Researcher: The target is 1-(5-phosphoribosyl)-5-((5-phosphoribosylamino)methylideneamino)imidazole-4-carboxamide isomerase from Pseudomonadota.

Target sequence: MKNTAPTKVHLHKKSKILNIAFAHKSYQLPAEFLRVHSPSAEAQGYDQVVLVTGKMDVGIKELELSGNYGIRITFDDGHDTGIFTWNYLADLGENQKALWDTYLKKLEEENQSRDPHTQPLFFTPQSP

Starting nanobody, numbered sequentially: EVQLVESGGGLVQAGGSLRLSCVASGITLSDSLMAWYRQPPGNERDWVATILGDLTSYADSVKGRFTVSRDNAKNTLYLQMNSLEPEDTATYYCWDALNKIWGQGTLVTVSS

In silico complex, binder last:
Amino acid sequence: MKNTAPTKVHLHKKSKILNIAFAHKSYQLPAEFLRVHSPSAEAQGYDQVVLVTGKMDVGIKELELSGNYGIRITFDDGHDTGIFTWNYLADLGENQKALWDTYLKKLEEENQSRDPHTQPLFFTPQSP
Amino acid sequence: EVQLVESGGGLVQAGGSLRLSCVASGITLSDSLMAWYRQPPGNERDWVATILGDLTSYADSVKGRFTVSRDNAKNTLYLQMNSLEPEDTATYYCWDALNKIWGQGTLVTVSS
């Protein structure tokens, strides 16, 4: 097994940061970042990743340990179906900047926003 | 030298309770991941319960009957076992993920 269990997991509710440490590396993972990369089957289509928007203010409500291999994260927007394995959390941490930049680029391409209170300038796509 | 030493095993009748202890020496226990496993006679070692900080998780077969806890001041991991069944008969081991060490085990025998 390449990734072992973390040595420390700290949830900072006020700053909305999950601090997770492994033997030789630690990561600070924002709640929004985790929320938009949730591995839940309901959040992802068969071959398609659903673009999650409007989550810049999301926080983490609670963590639940899942077996000895990961955590379920309950976000304060009600999303609670994502189980983040230790391997997936390490992967998110290692690729945090690249994944975040890709996410921001997708938002721009689809005229969407991180801001839950922003009214989009409407030009509605023709295909529902 | 880093060691984990389990104790508290023994013979108990079905429906009874036992509390297992796992005392660490050579290290100071922290909020890192620790777990209990058990090895039934003639079988492989099975996961029982995990603790990480304040988070806990349990195998389905023991949920509601077993409780894992940790007392860092006593450098000890505990497993409270209630409503014991003959199928719980096994050697119980504690595991420290940070140091990747096992204890020597403590035998629990549940008679009908």

Modeller: All structures, and all judgements of stronger, weaker or unchanged binding, are computed rather than measured.

Researcher: Should the binder's K100L variant bind worse than the starting design?

Modeller: Yes, it is predicted to bind worse, so the start remains the running best. K100, in CDR3, has no stable contact with the target, yet the leucine variant cannot be placed on it reliably. The contacts don't explain the loss.

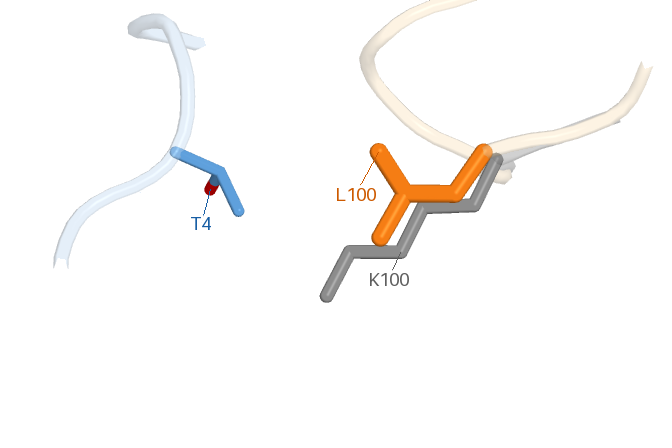
K100L laid onto the earlier design's pose, with the old side chain gray, the new one orange and target residue T4 blue. In every panel, a dashed line is a polar contact in that particular model; the text counts only contacts that most of the models share.

Researcher: What's the verdict on L98P?

Modeller: Favourable: predicted binding improves, and this becomes the running best. Both leucine and proline at this CDR3 position rest against target T7, but binder L33 gains a backbone-to-backbone hydrogen bond with target P6. Proline restricts the backbone, so it may settle the loops into a better fit.

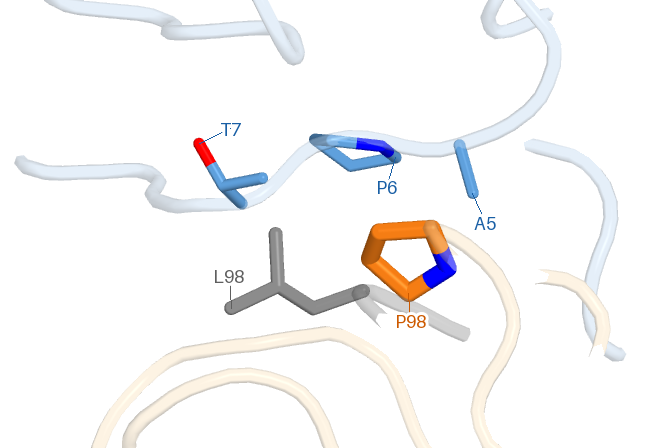
L98P with target A5, P6 and T7.

Researcher: Does I51A lose or gain affinity relative to the running best?

Modeller: Neither, by prediction, so I51 stays. This CDR2 residue only grazes target L65, as does alanine, suggesting that its bulk adds little to the interface.

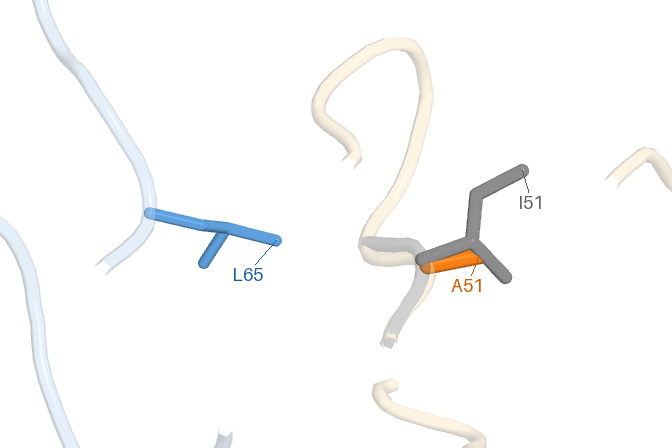
I51A with target L65.

Researcher: Should L55Q bind worse than the running best?

Modeller: Yes, it is predicted to be far worse and is dropped. L55 in CDR2 lies against target L63 and L65, while the glutamine variant has no dependable bound arrangement. A polar amide is probably a poor partner for that hydrophobic patch.

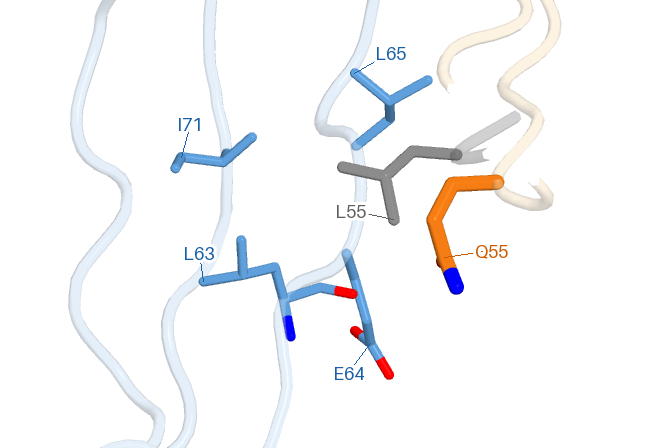
L55Q with target L63, E64, L65 and I71.

Researcher: How does T50L fare?

Modeller: Unfavourably, with much weaker predicted binding, so T50 stays. This CDR2 threonine contacts target L65 and N68 and hydrogen-bonds to the backbone of target G67. With leucine, the binder's placement is uncertain. Leucine is larger and lacks a hydroxyl, so it may both crowd the site and forfeit the bond.

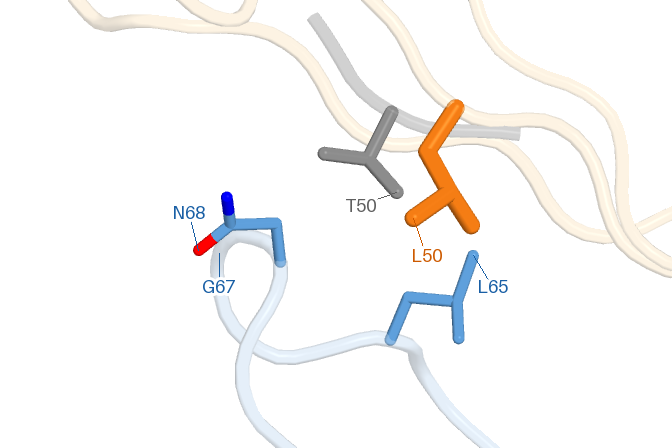
T50L with target L65, G67 and N68.

Researcher: Does S57N gain affinity or lose it?

Modeller: It loses predicted affinity and is set aside. S57 in CDR2 touches target L65 and G67 and hydrogen-bonds to the backbone of each. Asparagine keeps only the L65 interactions, and binder W47 also loses contact with target N68. The longer side chain seems to fit less well beside this target loop.

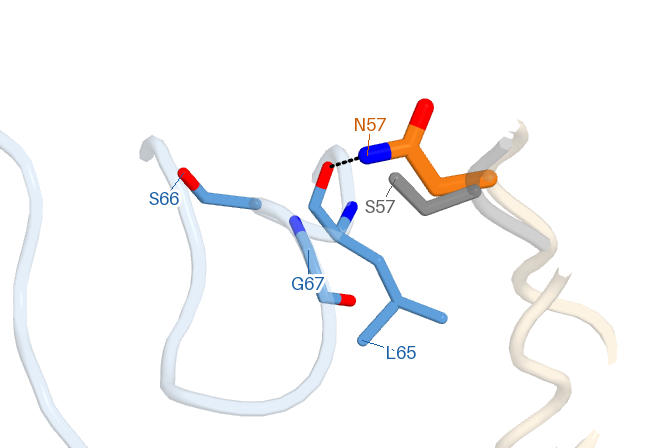
S57N with target L65, S66 and G67.

Researcher: Should D31L/I51S bind more weakly than the running best?

Modeller: Yes, far more weakly in the prediction, and neither replacement is kept. D31 in CDR1 sits against target K8, and binder I51 skims target L65; the variant has no reliable placement. Removing an acid beside a lysine could be costly, as could making position 51 polar. The tolerance of I51A casts some suspicion on D31L, but serine is not alanine, and this trial cannot separate the replacements.

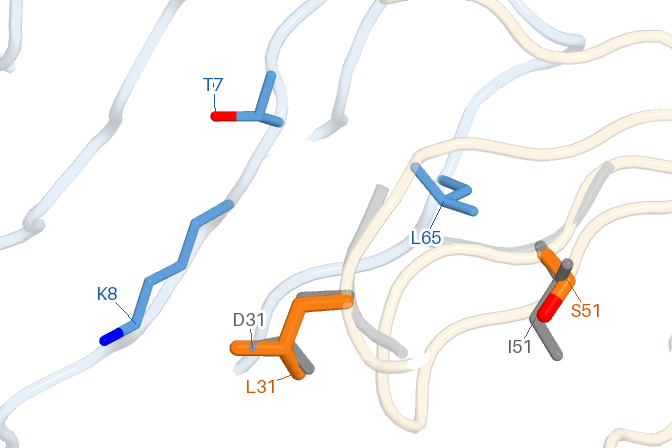
D31L/I51S with target T7, K8 and L65.

Researcher: What's the verdict on T50P?

Modeller: Unfavourable, with far weaker computed binding, so it is discarded. No convincing complex emerges. Proline has neither threonine's hydroxyl nor a backbone NH, so it probably gives up the bond to target G67 and may distort the binder's own strand.

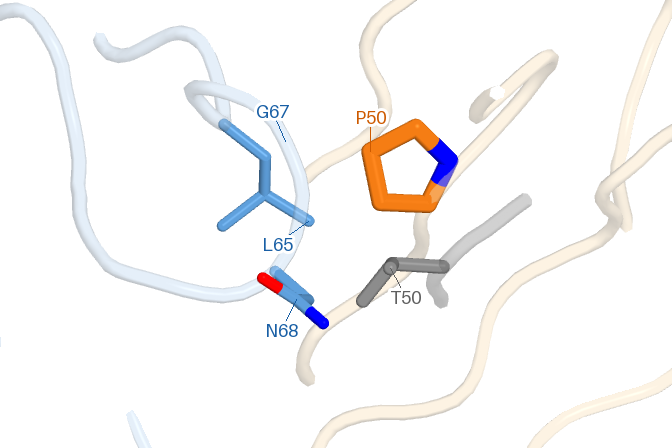
T50P with target L65, G67 and N68.

Researcher: Does T56L lose or gain affinity?

Modeller: Neither gain nor loss is predicted, and T56 stays. Either side chain at this CDR2 position only brushes target L65, so the extra hydrophobic surface apparently finds little to cover.

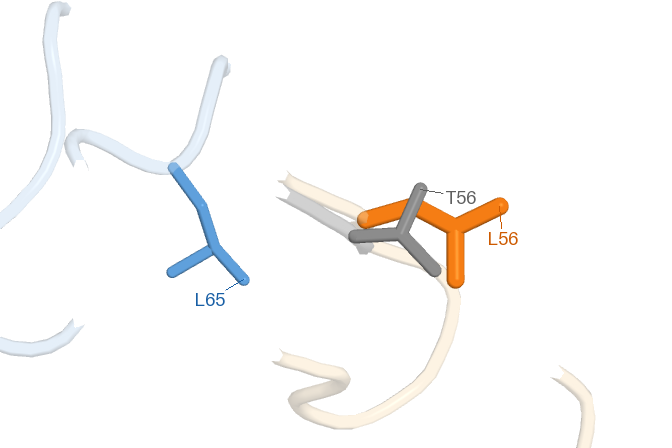
T56L with target L65.

Researcher: Should G53S bind worse than the running best?

Modeller: No, it is expected to bind far better, and it joins L98P in the running best. G53 in CDR2 makes no lasting target contact. Serine reaches target V9, resting against it and hydrogen-bonding to its backbone, while binder L52 gains contact with target K8. A small hydroxyl side chain appears well sized to engage this strand's backbone.

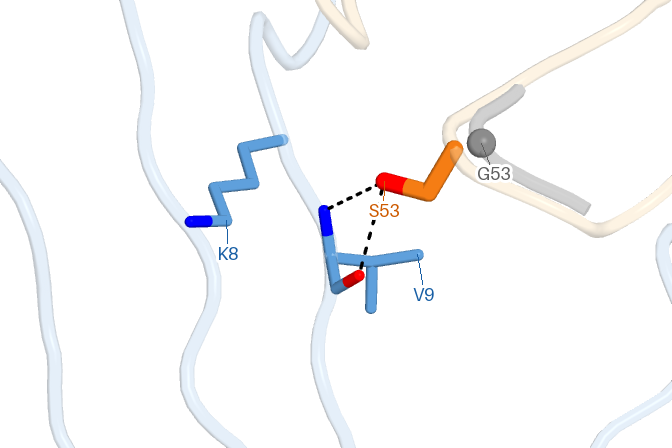
G53S with target K8 and V9.

Researcher: How does K100Q come out?

Modeller: Neutral. Predicted binding is about the same, so K100 stays. The lysine now grazes target N3, and glutamine makes no consistent contact. The charge seems dispensable. Given K100L, a polar residue may be preferable here, though that trial uses an earlier design.

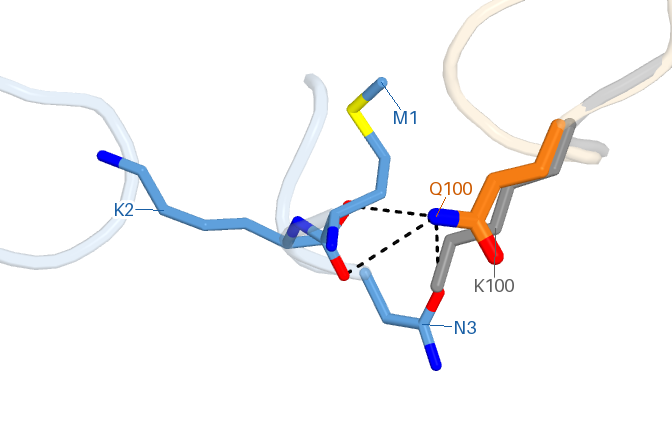
K100Q with target M1, K2 and N3.

Researcher: Does D31H/L33F gain or lose affinity?

Modeller: It loses a great deal of predicted affinity and is dropped. In CDR1, D31 meets target K8, while L33 nestles against target P6 and W86 and shares a backbone hydrogen bond with P6. The variant's position on the target is unresolved. Phenylalanine may be too bulky, or histidine may lose an attraction to K8, but neither effect is isolated.

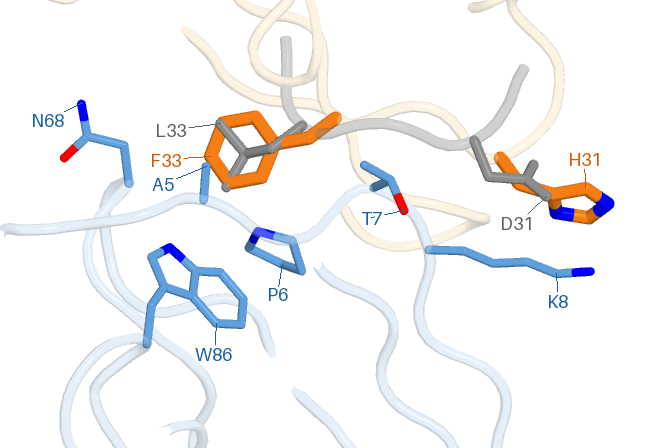
D31H/L33F with target A5, P6, T7, K8, N68 and W86.

Researcher: Should T50I bind worse than the running best?

Modeller: Yes, far worse by prediction, with no trustworthy bound structure, so T50 remains. Isoleucine branches like threonine but is larger and has no hydroxyl to offer target G67. Branching alone appears insufficient.

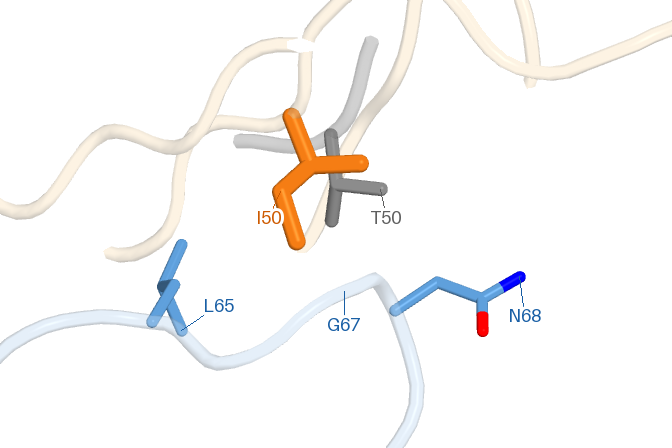
T50I with target L65, G67 and N68.

Researcher: What's the verdict on L33R/A97M?

Modeller: Unfavourable: modelled binding is much weaker, and neither is carried forward. Binder L33 fits against target P6 and W86, while A97 in CDR3 just reaches target A5. The variant cannot be positioned with confidence. Arginine may put a charge into a hydrophobic spot, and methionine may lack room. Both trials that change L33 also change another residue, so its role remains an inference.

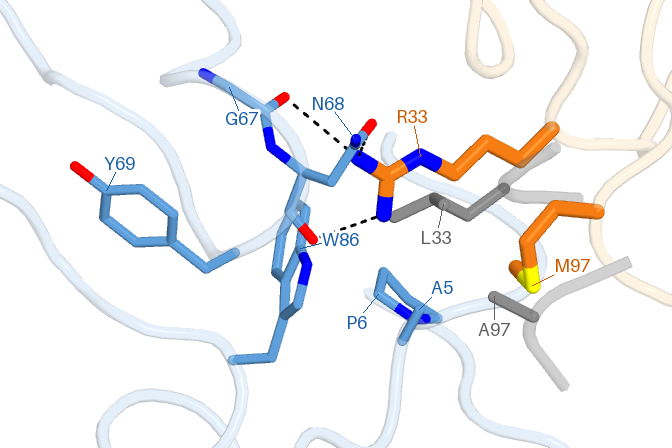
L33R/A97M with target A5, P6, G67, N68, Y69 and W86.

Researcher: Does S32G lose or gain affinity?

Modeller: Computed affinity hardly moves, so S32 stays. Glycine gives up this CDR1 serine's packing against target T7 but keeps the backbone-to-backbone hydrogen bond with it. That bond needs no side chain, which probably explains the tolerance.

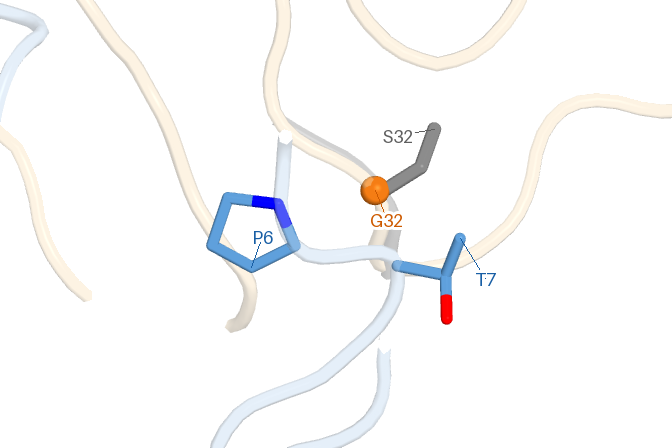
S32G with target P6 and T7.

Researcher: Should L52I bind less well than the running best?

Modeller: Yes, predicted binding is weaker, and L52 is retained. This CDR2 leucine contacts target P6, K8, V9, L65 and W86. Isoleucine keeps those and adds target T7, and binder S57 gains contact with target G67. However, binder T50 loses its hydrogen bond to G67, and binder S53 loses its packing against V9. Branching closer to the backbone may shift these neighbours, costing more than the new contacts return.

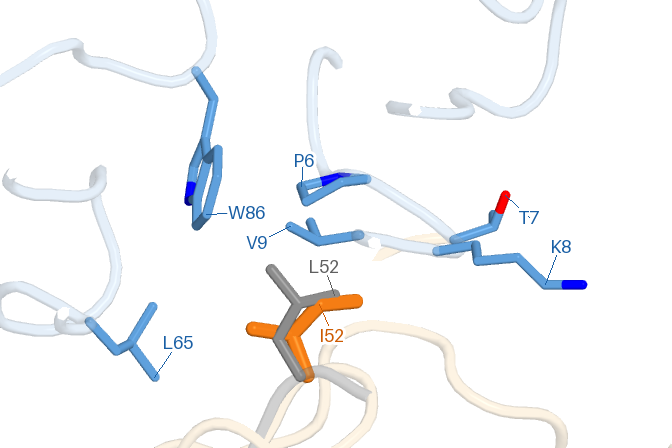
L52I with target P6, T7, K8, V9, L65 and W86.

Researcher: How does T50S/S57D fare?

Modeller: Favourably: predicted binding improves, and both enter the running best. S50 gives up threonine's contacts with target L65 and N68 but keeps the hydrogen bond to the G67 backbone, consistent with the hydroxyl being what matters. Binder S57 by this stage only rests against target L65; aspartate keeps that contact and adds a hydrogen bond to the G67 backbone.

The similarly sized asparagine lacks that bond in its trial, so length alone cannot explain position 57. A carboxylate may accept the bond better, or the smaller S50 may make room. Neither replacement can be credited alone.

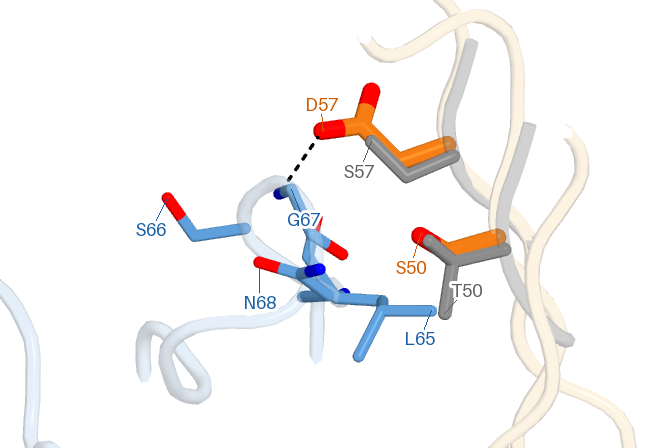
T50S/S57D with target L65, S66, G67 and N68.

Researcher: Which design is best overall?

Modeller: The one carrying T50S/G53S/S57D/L98P. It is predicted to bind far better than the start, and its interface is modelled with confidence.

Its sequence: EVQLVESGGGLVQAGGSLRLSCVASGITLSDSLMAWYRQPPGNERDWVASILSDLTDYADSVKGRFTVSRDNAKNTLYLQMNSLEPEDTATYYCWDAPNKIWGQGTLVTVSS

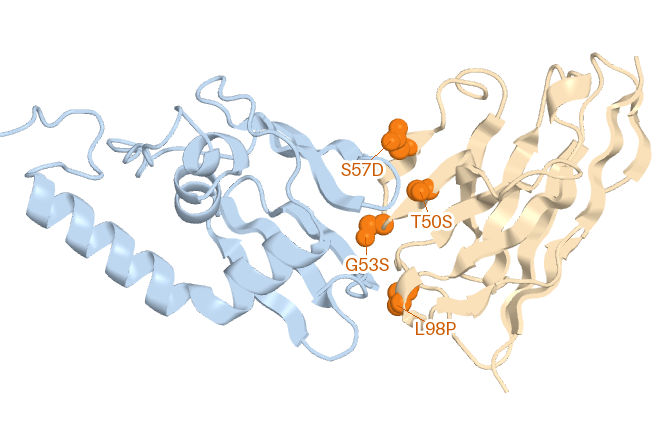
The whole final complex, with the target pale blue, the binder pale orange and side chains that differ from the start as orange spheres.

Researcher: What does this target want from a binder?

Modeller: The predictions favour a hydrophobic centre bordered by hydrogen bonds to the target's backbone. Binder leucines supply the centre: L33 against target P6 and W86, L52 spanning target P6, K8, V9, L65 and W86, and L55 against target L63 and L65.

Around them, short polar side chains are preferred. Serine at binder position 53 bonds to target V9 and gives the largest predicted gain. Serine at 50 and aspartate at 57, taken together, engage target G67, and proline at 98 is favoured beside target A5 and T7. The design also keeps D31 against target K8 and the backbone bonds from binder 32 and 33 to target T7 and P6. Framework Y37 bonds to target N68 and W47 lies against target G67, though no trial varies either.

The predictions argue against losing the hydroxyl at binder position 50, and against isoleucine at 52, glutamine at 55, asparagine at 57 and leucine at 100. Changes at 31 and 33 look risky, but only on the evidence of paired replacements. S32G, I51A, T56L and K100Q are tolerated, with no predicted gain.